The target was a DUF1642 domain-containing protein.

Target sequence: MSEEKLYAVKNDEGKYLDSTSFWNDNAGIAFKSSYIMLEWAEIFDGHVVTLIEEPEKVVLSEKQAKIVEGAHNDKLPACYISSKSDDEELLMKAYVNGYTVAKEKKYGVWVPYINNKMYYKDGRGSDDLDIASADCLNDKNQQFTEAEIEHYGLQDCEKEEVTDDEL

Starting minibinder: SRNFSREEIDEYVEFAASIAESGVKLSPEELEAILNELSSMLDFMMEHYDYEEPEDMRFGYPRHVAILRIIKKLRQ

Modelled complex:
């Protein structure tokens, strides 16, 4: 992680002091010494502000997120992460800075040439697909991942992304 | 940006300070030239000096502050 801080000078109108000593809406000098920026601020009647980029949150899979969650409950988080994953650096970054979870997109798949019908999976391990009304998209058996679409050969079918309300 | 030697910085800061202290009226072209040179020196110093280093603090910091004060005075 970068630890460098940069400083700038602002006035009460929210403008930044630039390197030519003019107040600017969109650009200002940024410098690593707060001491010199205090002199800029004093001389030109502004105040010093600290410029810190927020750490970018990494994106984790659901499995990885569970590992980070488990590490927060463990007395030795680094050992926990190392024992559960080969991606120690990524998961330690997520542990420290937070993360978002990649939710796998799901789709309802329209049956061609038949009004208001979608495919749905037989949950008993058959490779056969059944047909159901489109208003059942909140049923997990009507929700296909991209991998399942490829598995069942449905790539040419019209599909509709399942919304958060339907999940 | 342009490189400046310590001697160039010293000589120009002394020159610019003399102009600012004298109260001599400058043409707009003369004023712009002096302000642009001072700004170029500030850019150079900010890019190449680290005021946590003792030598840069001893040489650069006082001249940096002097340049700022000269700019302010010339723009009055």

All structures and binding outcomes here were predicted by computation, and none was measured in an experiment.

The first mutant carried Y51->F, in a binder loop where the tyrosine rested against the target's F31 and I36. Predicted binding was reduced. The mutant could not be placed reliably on the target, so its contacts offered no explanation for the cost of removing the hydroxyl group. The starting sequence remained the working design.

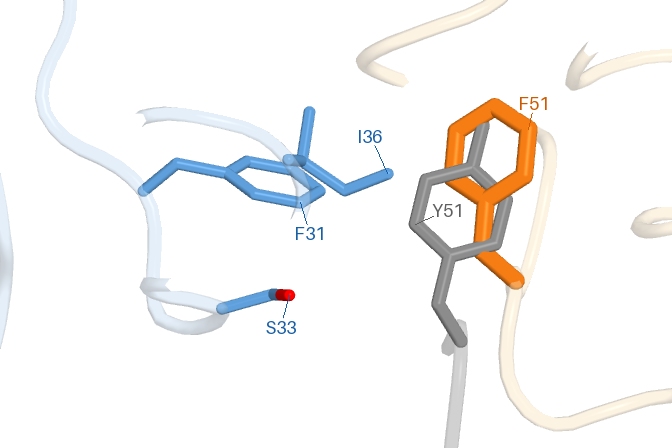
Binder mutation Y51->F near target F31, S33 and I36, with the old side chain in gray, the new one in orange and target residues in blue. Each close-up shows one of several predicted models, with close polar atoms joined by dashes; the text goes by what most predictions agree on, which may be fewer bonds.

E14->D + Y51->F paired the same loop mutation with a shorter acid in helix 1, where E14 had no lasting contact with the target. This mutant was also expected to be a weaker binder. D14 made no steady contact either, while F51 still met target F31 and I36. Elsewhere, binder H64 and R75 gained packing against target W40 and S21, respectively, and binder R69 formed a salt bridge with target E39. These added contacts did not account for the decline.

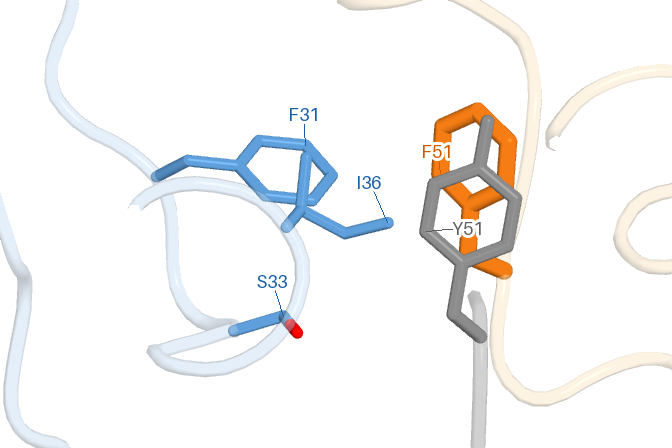
Binder mutation Y51->F beside target F31, S33 and I36.

H64->L + R75->Y altered helix 3. H64 had touched target I36 and hydrogen-bonded to W40, while R75 had hydrogen-bonded to the target backbone at T20 and S21 and leaned on F22. The predicted effect was strongly negative, and no dependable binding arrangement emerged. Lost hydrogen bonds may have contributed, but the two mutations could not be judged separately.

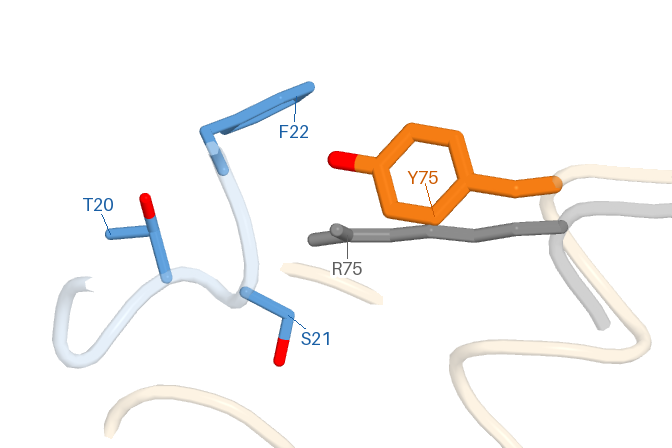
Binder mutation R75->Y with target T20, S21 and F22.

I71->P replaced a helix 3 residue that only grazed target S21 and F44. The modelled interaction became much weaker, leaving the binder's position uncertain. Proline lacks the backbone hydrogen that a helix needs for its hydrogen bonds, so distortion of the helix was a likelier cause than the loss of those light contacts.

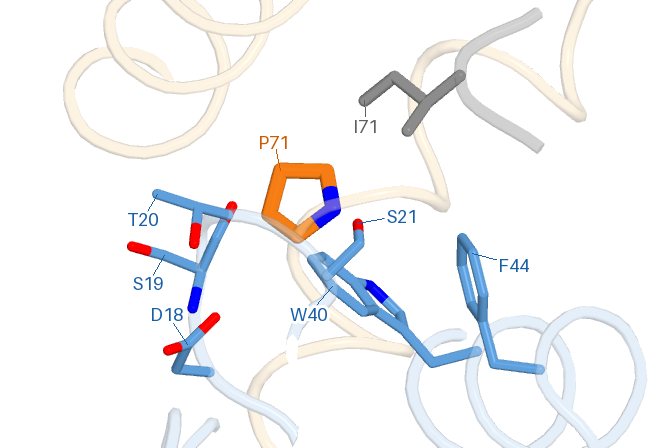
Binder mutation I71->P, overlaid on the working design's pose, near target S19, T20, S21, W40 and F44.

In L68->V + K72->L, both mutations lay in helix 3. L68 had nestled against target W40, I43 and F44, and K72 had lain along I43 and F44 while hydrogen-bonding to the I43 backbone. The pair was expected to reduce affinity sharply. No reliable complex was obtained. Valine may have been too short, and a leucine side chain could not supply lysine's hydrogen bond, but either mutation could have been responsible.

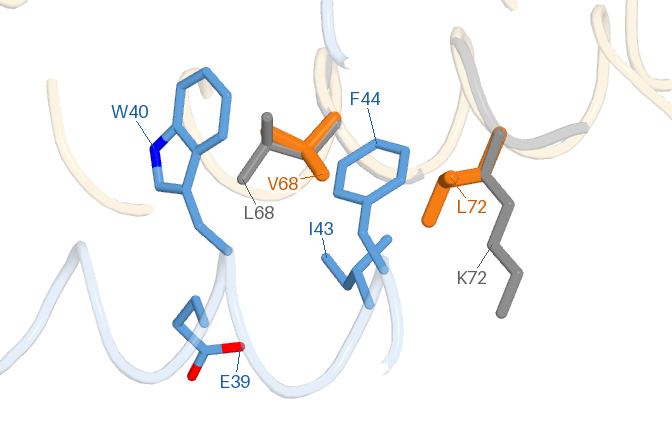
Binder mutations L68->V + K72->L, overlaid on the working design's pose, with target E39, W40, I43 and F44.

V65->M + I71->F enlarged two helix 3 residues: V65, which sat against target E39, and I71, which brushed target S21 and F44. Predicted binding was greatly reduced, with no clear placement of the binder. Crowding by one or both larger side chains was a plausible cause.

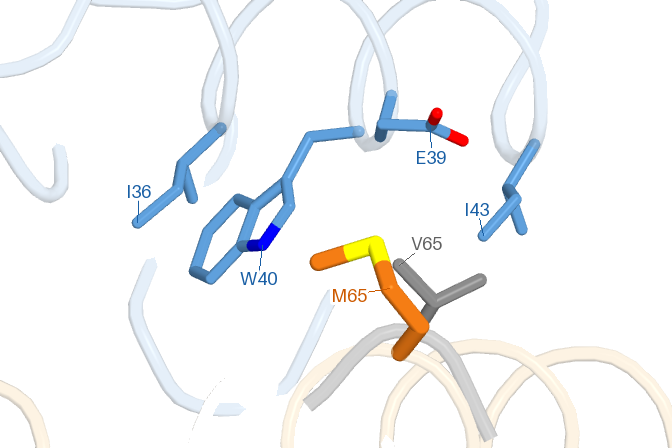
Binder mutation V65->M among target I36, E39, W40 and I43.

L68->A trimmed the leucine facing target W40, I43 and F44 to a methyl group. The mutant was expected to be a far weaker binder. Although its contacts could not be established, this single mutation suggested that covering the hydrophobic patch with leucine was central to the interface.

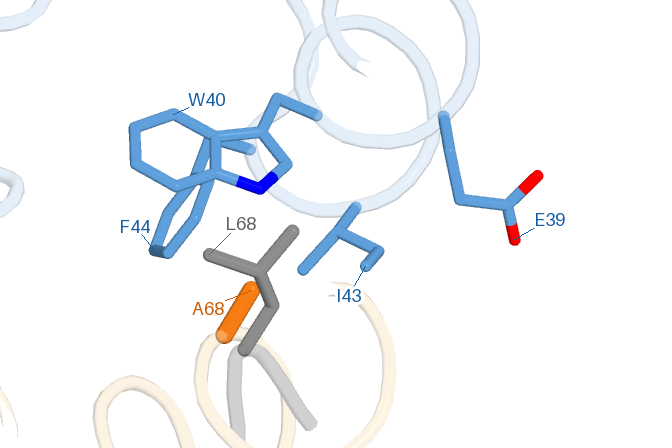
Binder mutation L68->A facing target E39, W40, I43 and F44.

D50->E + Y51->R changed the binder loop, where D50 lightly touched target K32 and Y51 lay against target F31 and I36. The predicted effect was negative, and the binding arrangement was uncertain. A charged arginine probably suited that nonpolar surface poorly, though D50->E could also have contributed.

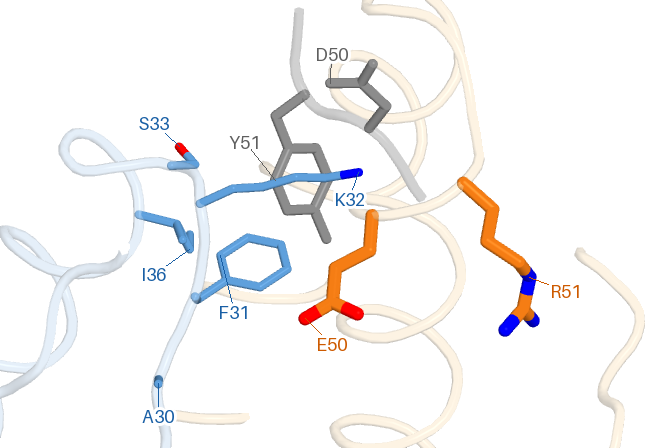
Binder mutations D50->E + Y51->R, overlaid on the working design's pose, near target F31, K32, S33 and I36.

Y61->R replaced a helix 3 tyrosine that contacted target Y35, I36 and E39 and hydrogen-bonded to that glutamate. Predicted binding was essentially unchanged, and the mutation was not kept. Arginine retained the contact with target I36 and formed a salt bridge with E39, but no longer met Y35. The charge pairing may have roughly offset the lost aromatic packing.

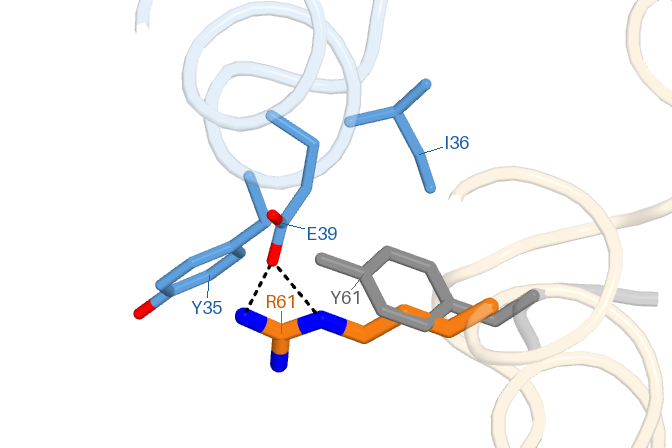
Binder mutation Y61->R alongside target Y35, I36 and E39.

D43->H exchanged a helix 2 aspartate that made only glancing contact with target S19. The modelled interaction got weaker. The mutant had no well-defined position on the target, and so marginal a starting contact did little to explain the result.

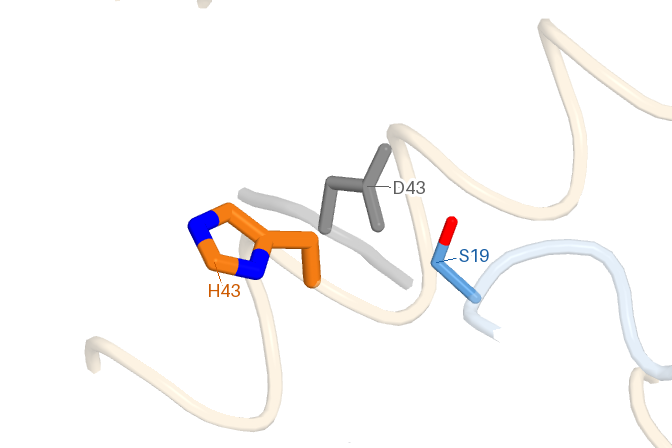
Binder mutation D43->H next to target S19.

Y51->F + H64->F put phenylalanine both at the loop site facing target F31 and I36 and at the helix 3 site where histidine touched target I36 and hydrogen-bonded to W40. Predicted binding was greatly improved, and this mutant became the working design. F51 kept the loop's contacts and F64 packed against target I36 and W40, while binder L42 lost its contact with that tryptophan.

Because Y51->F alone had been unfavorable, the gain pointed to H64->F, at least in the presence of F51. A nonpolar aromatic ring probably served this hydrophobic surface better than histidine's hydrogen bond had. Leucine at position 64 had been tried only with R75->Y, so whether the ring itself was necessary remained open.

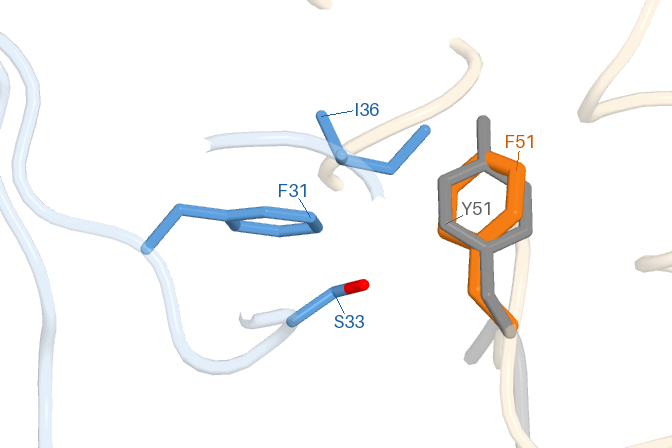
Binder mutation Y51->F shown with target F31, S33 and I36.

On this new background, K72->R swapped the lysine that lay along target I43 and F44 and hydrogen-bonded to the I43 backbone. The predicted effect was about neutral, so lysine stayed. Arginine preserved the packing without the hydrogen bond, suggesting that the long side chain mattered more here than that particular bond.

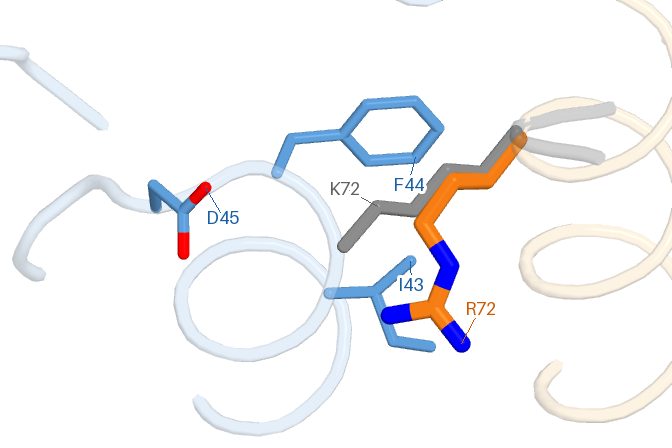
Binder mutation K72->R beside target I43, F44 and D45.

S39->G removed a helix 2 side chain that rested on target T20. The mutation was expected to reduce affinity. Glycine made no persistent contact with the target, and its flexibility may also have loosened the helix.

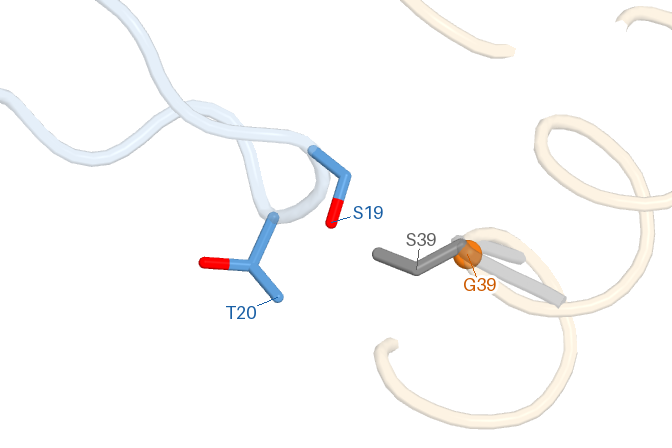
Binder mutation S39->G near target S19 and T20.

L68->P + K72->Q replaced the leucine covering target W40, I43 and F44 and the lysine contacting target I43 and F44. The modelled interaction weakened severely, and no trustworthy complex resulted. Proline probably disturbed both helix 3 and its hydrophobic packing, although the share due to K72->Q was unknown.

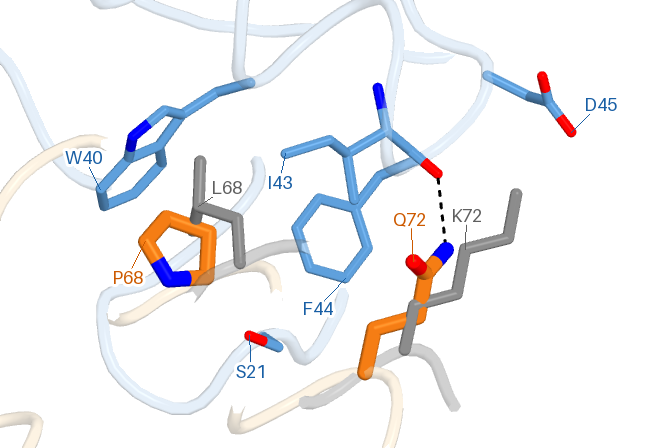
Binder mutations L68->P + K72->Q with target S21, W40, I43, F44 and D45.

S39->Q put a longer polar side chain in place of the serine touching target T20. It was expected to enhance affinity and was carried into the working design. Glutamine kept the T20 contact and added a hydrogen bond to the backbone of target S19. Its extra reach was the likely advantage, consistent with the loss seen when glycine left no side chain there.

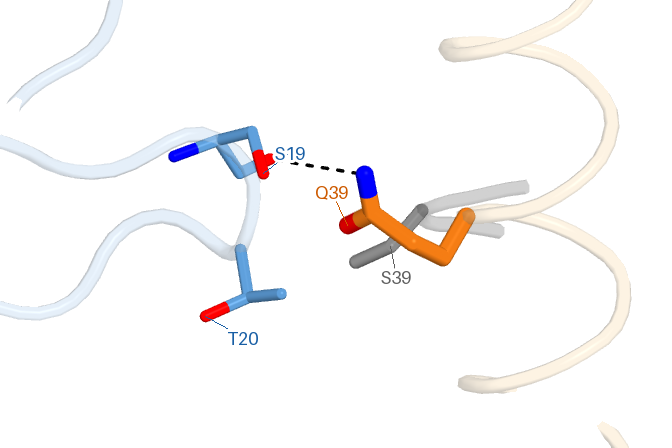
Binder mutation S39->Q next to target S19 and T20.

V65->W placed a large ring system where valine had sat against target E39. The mutant was expected to be a much weaker binder. Tryptophan contacted target E39 and I43 and hydrogen-bonded to E39, but binder Y61 lost its contact with target I36. The added bulk may have disturbed neighboring packing by more than the new contacts could repay, a reading also compatible with V65->M + I71->F.

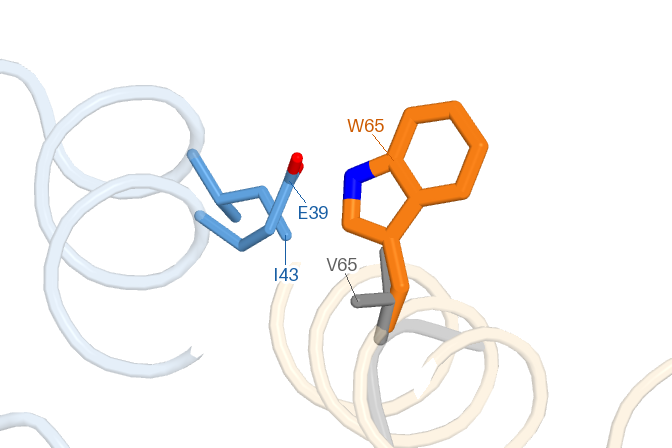
Binder mutation V65->W facing target E39 and I43.

L68->I exchanged the leucine against target W40, I43 and F44 for its isomer. Predicted binding was sharply reduced. Isoleucine touched the same residues, so the contacts alone did not explain the drop. Branching closer to the backbone may have fitted the patch or the helix less well.

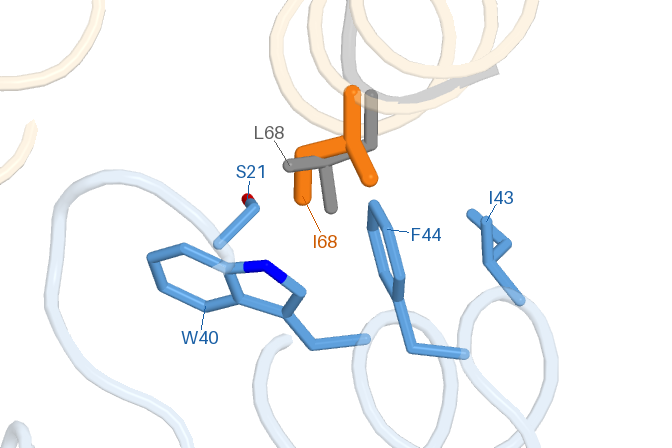
Binder mutation L68->I among target S21, W40, I43 and F44.

The best design overall carried S39->Q + Y51->F + H64->F. Its interface was modelled with confidence, and its predicted binding was greatly improved over that of the starting design.

Final sequence: SRNFSREEIDEYVEFAASIAESGVKLSPEELEAILNELQSMLDFMMEHYDFEEPEDMRFGYPRFVAILRIIKKLRQ

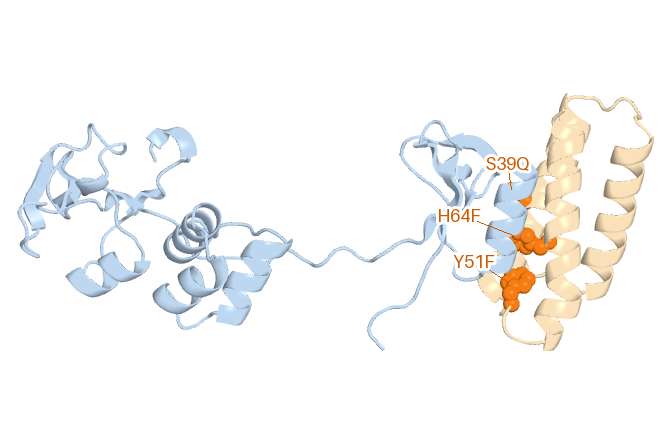
The whole final complex, with the target in pale blue, the binder in pale orange and the side chains from S39->Q + Y51->F + H64->F as orange spheres.

The predictions favored a binder whose helix 3 covered the hydrophobic surface formed by target I36, W40, I43 and F44, with phenylalanine at binder position 64 and specifically leucine at 68. Around that core, they favored a compact valine at 65 and accepted either long, basic side chain at 72. Position 61 took tyrosine or arginine, both able to engage target E39. In the final model, binder M46 and F51 covered target F31, although F51 had shown no benefit of its own.

Polar contacts completed the favored interface. Glutamine at binder position 39 reached the backbone of target S19, binder R75 bonded to the backbone of target T20 and S21, and binder R69 paired with target E39. The predictions argued against proline in helix 3, a smaller or differently branched residue at 68, bulk at 65, glycine at 39, histidine at 43 and, less certainly, a charge at 51.